Interviewer: The target is a T9SS type A sorting domain-containing protein from Flavobacterium: MLFPNPASDDLNIEIESDIKQMVIYNEQGQQVFLGTQKKENISCLNNGVYTIKIEDEQGEIRTTKFLKK

The starting binder is a nanobody, numbered sequentially along its chain: QVQLVESGGGLVQAGGSLRLSCAASGRTSSIAAMGWFRRAPGKEREFVATISWSAGRTVYTDSVKGRFTISRDHAKNTVSLQMNSLRPEDTAVYYCAAAEIFIPGYLPLSYEYWGQGTRVTVSA

The predicted pose of the binder on its target:
Amino acid sequence: MLFPNPASDDLNIEIESDIKQMVIYNEQGQQVFLGTQKKENISCLNNGVYTIKIEDEQGEIRTTKFLKK
Amino acid sequence: QVQLVESGGGLVQAGGSLRLSCAASGRTSSIAAMGWFRRAPGKEREFVATISWSAGRTVYTDSVKGRFTISRDHAKNTVSLQMNSLRPEDTAVYYCAAAEIFIPGYLPLSYEYWGQGTRVTVSA
């Protein structure tokens, strides 16, 4: 999957509901970030492919992938 | 929870134009982006264009830039694809898709909802 993502500074999530929690996993499935906001600074993460899991205030879970370069 | 219905496909001569439309219904407040994909005979489905719902940011695959225009209508919950200067290689079934998460800079391959498709045939 070839995909340009947000710059190494910020992750900006567009989603209809508020975020209760979001977790980022690396390619090995390890949790590497925990946040509660639609805009988070992820400059601490290495370059690579990540999976983000988002729980909204209604308890619904959504998952997607992004590439940090 | 979201239903997508495409319309506007058909047969057109090369160099001609066609406008596709996709109406969304159901839980449309959850939509963050809508877009178009296409599948030509014997090929895998490929990305054509997407538009973010609130901000109106657009992304196009290179082969359609300058010829296709994606637009959205908030009042009608529709997305449209204006296809100009059509070529035989644009022949495909075109699918409308919608996603509940959009991340700027992200190629939108995580779409939750899909229409049944509308056929576009471009004759020489």

How does it sit?

Designer: Mostly through CDR3. Its I101 rests against target I15, I54, R62 and T64, I103 against target L11, and Y106 against target F3 and F66. Binder F102 pairs backbones with target E14, and binder E100 forms a salt bridge with target R62. All structures and binding changes here are computed, not measured.

Interviewer: How is binding affected by A55S?

Designer: Positively, in the prediction. This CDR2 alanine has no steady contact, while serine grazes target E14. Binder S52 gains a hydrogen bond to that glutamate, and binder L109 meets target L67. A more polar loop may suit the acidic side chain. This mutant becomes the template, the design we build on and compare against.

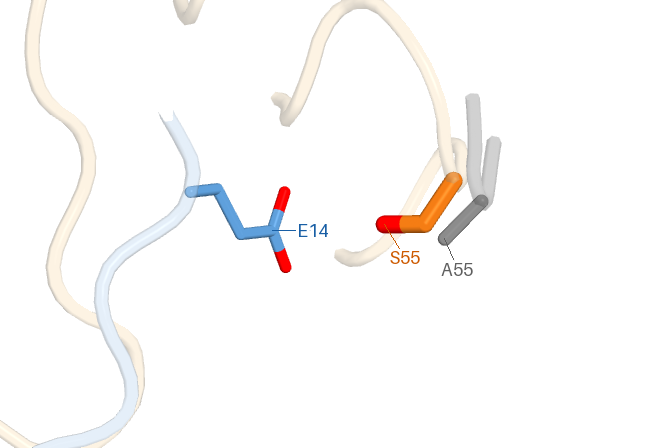
A55S beside target E14, with the old side chain gray, the new one orange and target residues blue. Throughout, dashed lines are the polar contacts of just the one model drawn; some don't hold up in repeat predictions, and the text doesn't count them.

Interviewer: Does L109E with S110E strengthen the hold?

Designer: No, predicted binding gets far weaker. In CDR3, L109 lies against target V49, K65, F66 and L67 and pairs backbones with K65, while S110 skims target T64 and K65. The mutant has no reliable pose, perhaps because charge suits the leucine's largely greasy patch poorly.

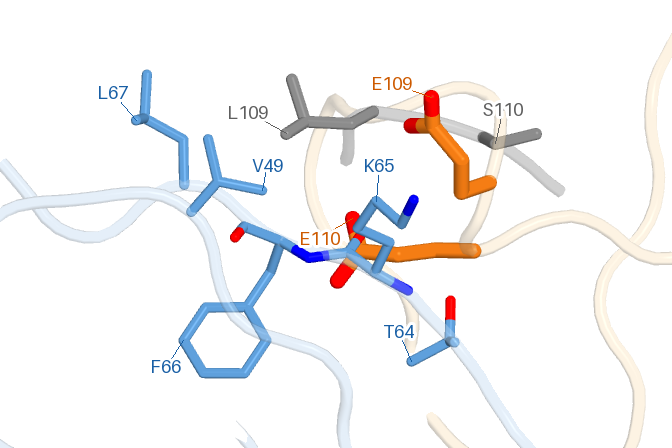
L109E and S110E laid onto the template's pose, with target V49 and T64 through L67.

Interviewer: If the binder carried E100W and L109W, would binding get stronger?

Designer: No, it is expected to weaken greatly. CDR3 gives up the acid that pairs with target R62 and the leucine beside target F66. Two tryptophans may be too bulky, but without a dependable pose that is a guess.

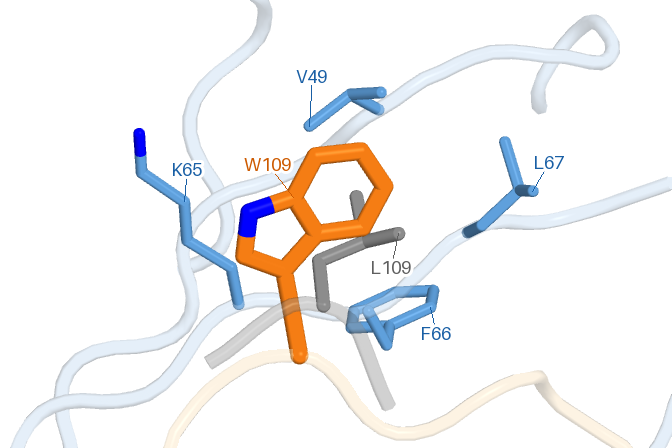
L109W with target V49, K65, F66 and L67.

Interviewer: Does R27Y with Y106V weaken or strengthen the grip?

Designer: Weakens it, as modelled. Position 27 in CDR1 has no lasting contact in either template or mutant. Binder Y106 hydrogen-bonds to the backbone of target D10 and touches target L11, I42, F66 and K68. Valine keeps only F66, so its shorter reach is the likelier cause.

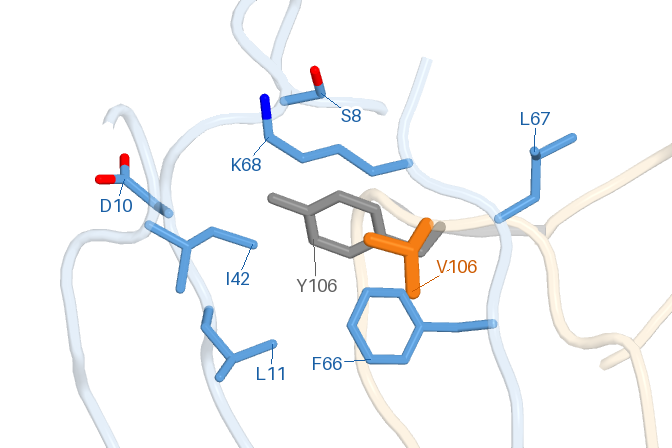
Y106V with target D10, L11, I42, F66 and K68.

Interviewer: Does the mutant with S30R and P108S outperform the template?

Designer: Yes, it is predicted to. In CDR1, S30 only brushes target E16, whereas arginine forms a salt bridge with target E60, despite the positive target R62 nearby. Position 108 in CDR3 stays marginal, near target K65. The bridge plausibly helps, though neither mutation is isolated. Both join the template.

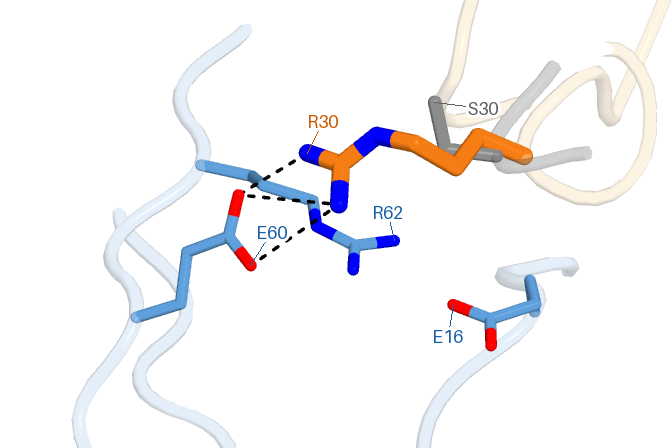
S30R with target E16, E60 and R62.

Interviewer: Does R30Y with S110I tend to improve or spoil binding?

Designer: It tends to spoil predicted binding. Tyrosine trades the bridge to target E60 for contact with target E16. Isoleucine keeps serine's contact with target T64 and adds K65, while binder Y106 loses its bond to target D10. The extra packing apparently cannot repay these losses.

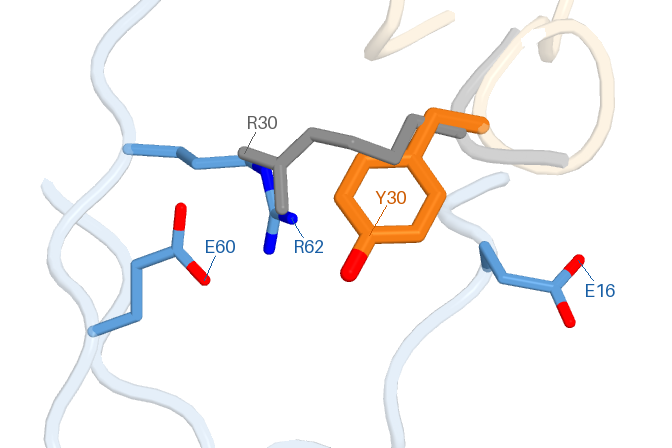
R30Y with target E16, E60 and R62.

Interviewer: How is binding affected by R57N with Y106N?

Designer: Negatively, by the computation. Position 57 in CDR2 goes from no stable contact to grazing target E14. At binder 106, asparagine touches target F66 and L67 but loses the tyrosine's wider packing and its bonds to the target backbone at D9 and D10. The missing ring probably matters more.

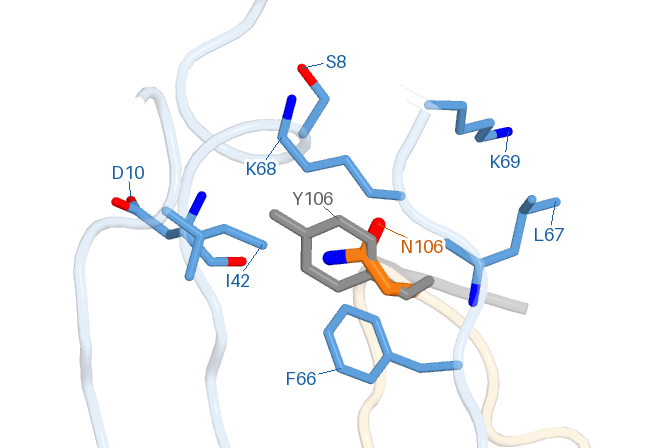
Y106N with target D10, I42, F66, L67 and K68.

Interviewer: Do I103E and P104N strengthen the hold?

Designer: No, modelled binding falls sharply, and no credible pose emerges. In CDR3, I103 sits against target L11 and F66, and P104 against target E14. Burying a charge among those hydrophobic residues is probably costly, though the asparagine may contribute.

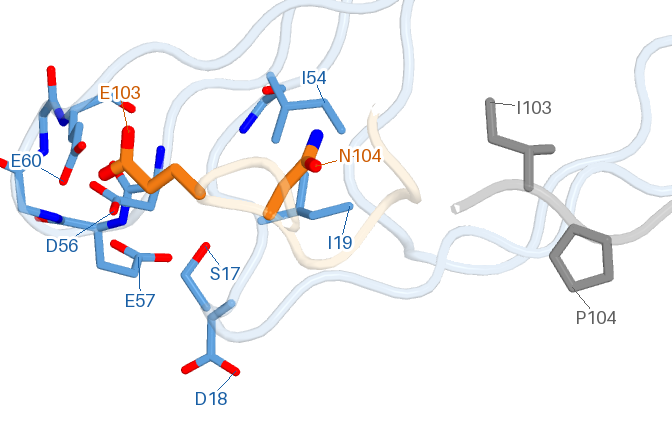
I103E and P104N laid onto the template's pose, with target residues including S17, I19, I54 and E60.

Interviewer: With R30K and S110Y, would binding get stronger?

Designer: No, it is predicted to weaken greatly. Lysine keeps the bridge to target E60. Tyrosine only skims target T63, T64 and K65, where serine rests on T64, and binder L109 loses target F66. That suggests a ring at 110 disturbs its neighbours.

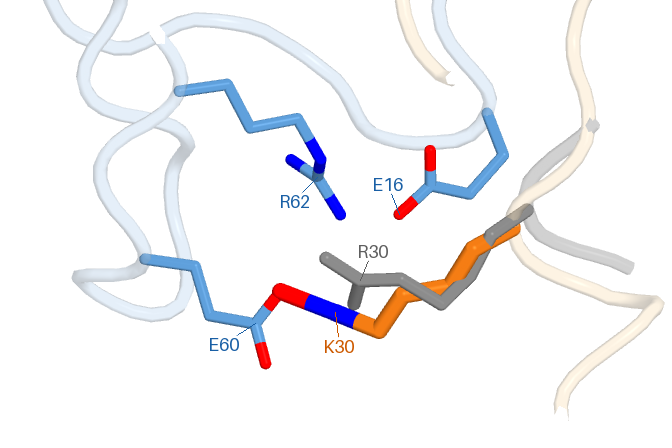
R30K with target E16, E60 and R62.

Interviewer: Does L109E alone weaken or strengthen the grip?

Designer: It greatly weakens the predicted grip. The leucine's contacts with target V49, K65 and F66 disappear, backbone bond included, and the pose shifts. Glutamate finds no steady partner, which supports a need for hydrophobic character here.

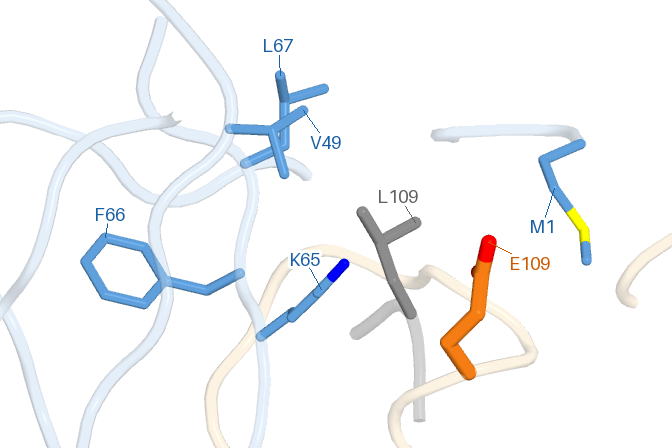
L109E with target V49, K65, F66 and L67.

Interviewer: Does E100M with G105L outperform the template?

Designer: No, it is computed to underperform badly. Methionine still touches target R62 and makes a backbone hydrogen bond to it, but the salt bridge is gone. Position 105 in CDR3 moves from brushing target N5 to brushing A7 and D10, and binder L107 loses target L67. Lost charge pairing or lost glycine flexibility could be responsible.

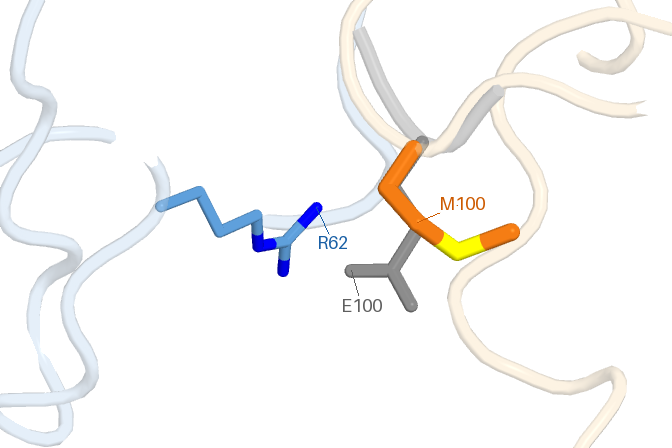
E100M with target R62.

Interviewer: Do F102Y and L107Y improve or spoil binding?

Designer: They are expected to spoil it. Both CDR3 positions keep their packing and backbone bonds, 102 with target E14 and 107 with target L67. Binder Y106 loses its bond to target D10, but the contacts offer no clear explanation.

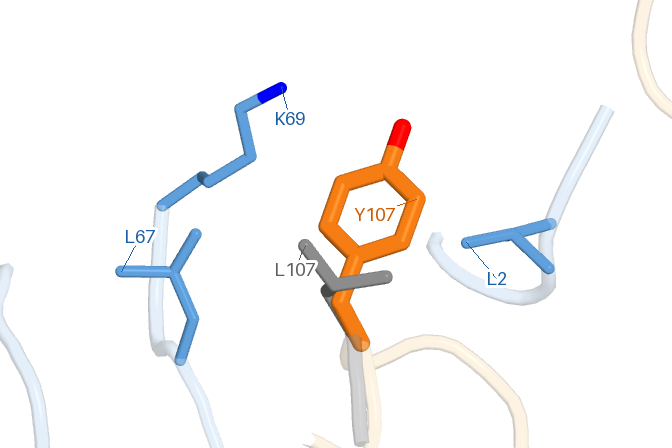
L107Y with target L2, L67 and K69.

Interviewer: How is binding affected by E100R with F102Y?

Designer: Very negatively, in the model. Tyrosine keeps the contacts with target E14. Arginine gains a bridge to target E60 but puts a positive charge beside target R62, the glutamate's former partner. Attraction probably gives way to repulsion.

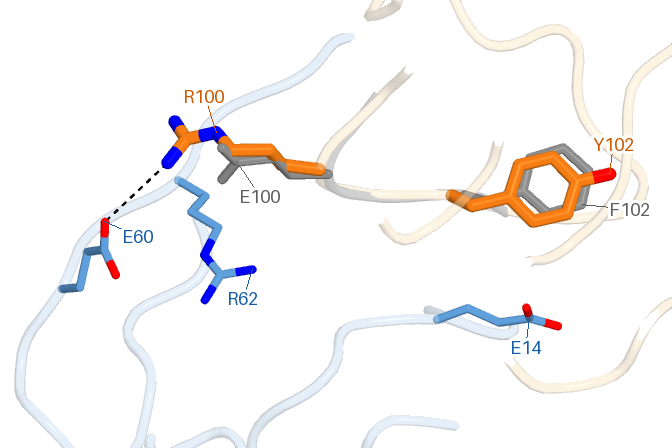
E100R and F102Y with target E14, E60 and R62.

Interviewer: Does S52G with I103N strengthen the hold?

Designer: No, predicted binding gets far weaker, with no trustworthy pose. Glycine removes the CDR2 hydroxyl that bonds to target E14, and asparagine puts a polar group where isoleucine meets target L11 and F66. Either loss could matter.

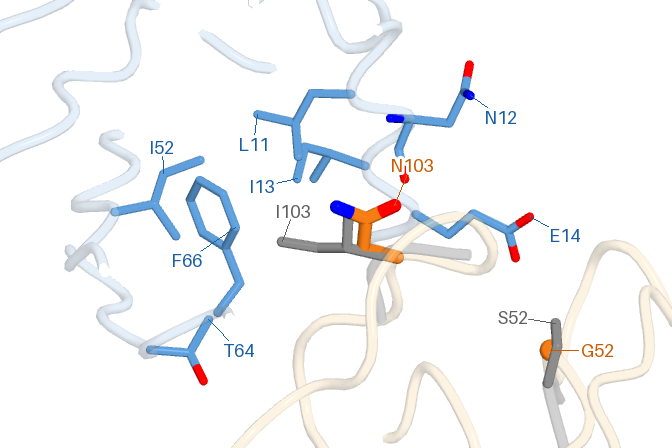
I103N and S52G with target L11, E14, I52 and F66.

Interviewer: If the binder carried only Y106N, would binding get stronger?

Designer: No, it is predicted to weaken. Of the tyrosine's partners only target F66 remains, and binder L107 and L109 lose their backbone bonds to target L67 and K65. The ring may help hold this stretch of CDR3 against the target strand.

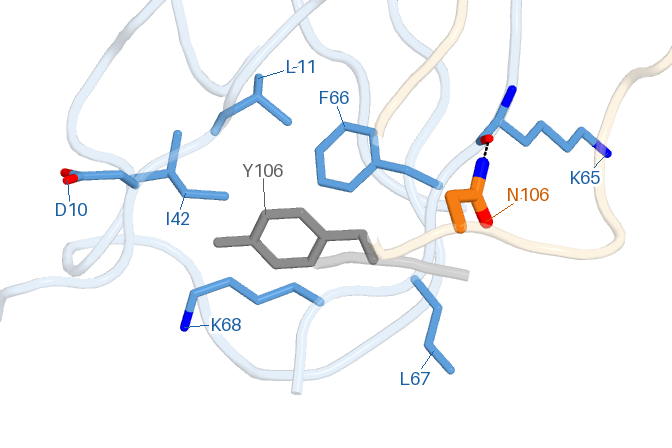
Y106N with target D10, L11, I42 and K65 through K68.

Interviewer: Does P104G with S110E weaken or strengthen the grip?

Designer: Strengthens it, as modelled, and both enter the template. Glycine gives up proline's contact with target E14 and grazes target F66. Glutamate lies against target K65 instead of T64, without a salt bridge. The pose shifts: binder R57 bridges to target E14 and binder I103 reaches target I13, while binder Y106 loses target I42 and the D10 bond. Flexibility and an acid near lysine may both help, but their effects cannot be separated.

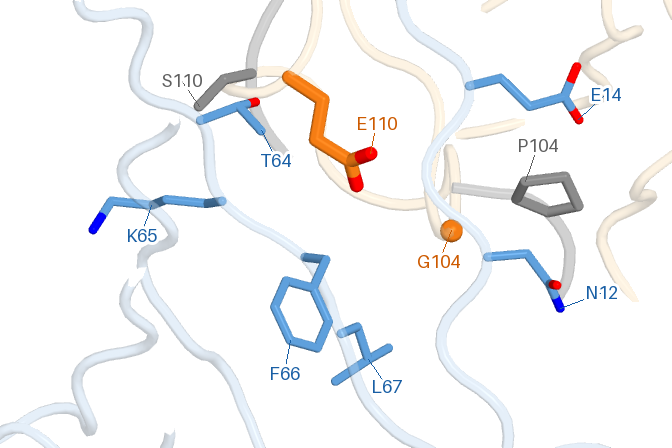
S110E and P104G with target E14, T64, K65 and F66.

Interviewer: Which design ranks highest overall?

Designer: The one carrying S30R, A55S, P104G, P108S and S110E, predicted to bind far better than the start: QVQLVESGGGLVQAGGSLRLSCAASGRTSRIAAMGWFRRAPGKEREFVATISWSSGRTVYTDSVKGRFTISRDHAKNTVSLQMNSLRPEDTAVYYCAAAEIFIGGYLSLEYEYWGQGTRVTVSA

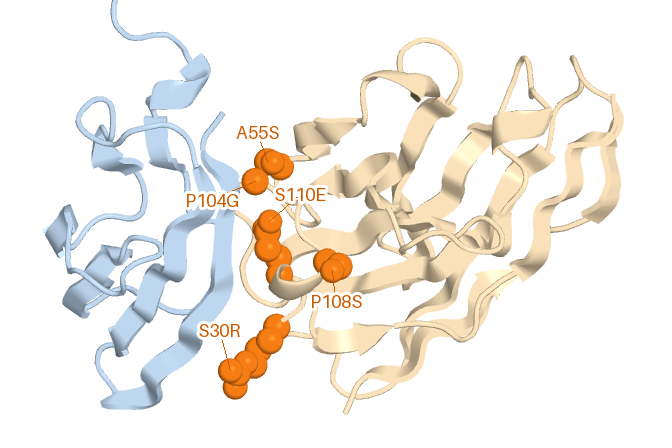
The whole final complex, target pale blue and binder pale orange, with side chains that differ from the start as orange spheres.

Interviewer: What does this target want from a binder?

Designer: The predictions favor a hydrophobic CDR3 across its strands, with binder I101 on target I54 and T64, I103 on target L11, I52 and F66, and L107 on target V49 and K65 through L67. Single mutations support keeping leucine at binder 109 and tyrosine at 106, though both make fewer contacts in the final pose.

Around that core, they favor matched polar partners: binder E100 for target R62, binder R30 for target E60, and the CDR2 serines, R57 and the F102 backbone for target E14. Glycine at binder 104 with glutamate at 110 does well as a pair. They disfavor an acid at 109 and a small side chain at 106. On the less certain evidence of paired mutations, they also disfavor polar residues at 103, replacing the acid at 100, and isoleucine or tyrosine at 110.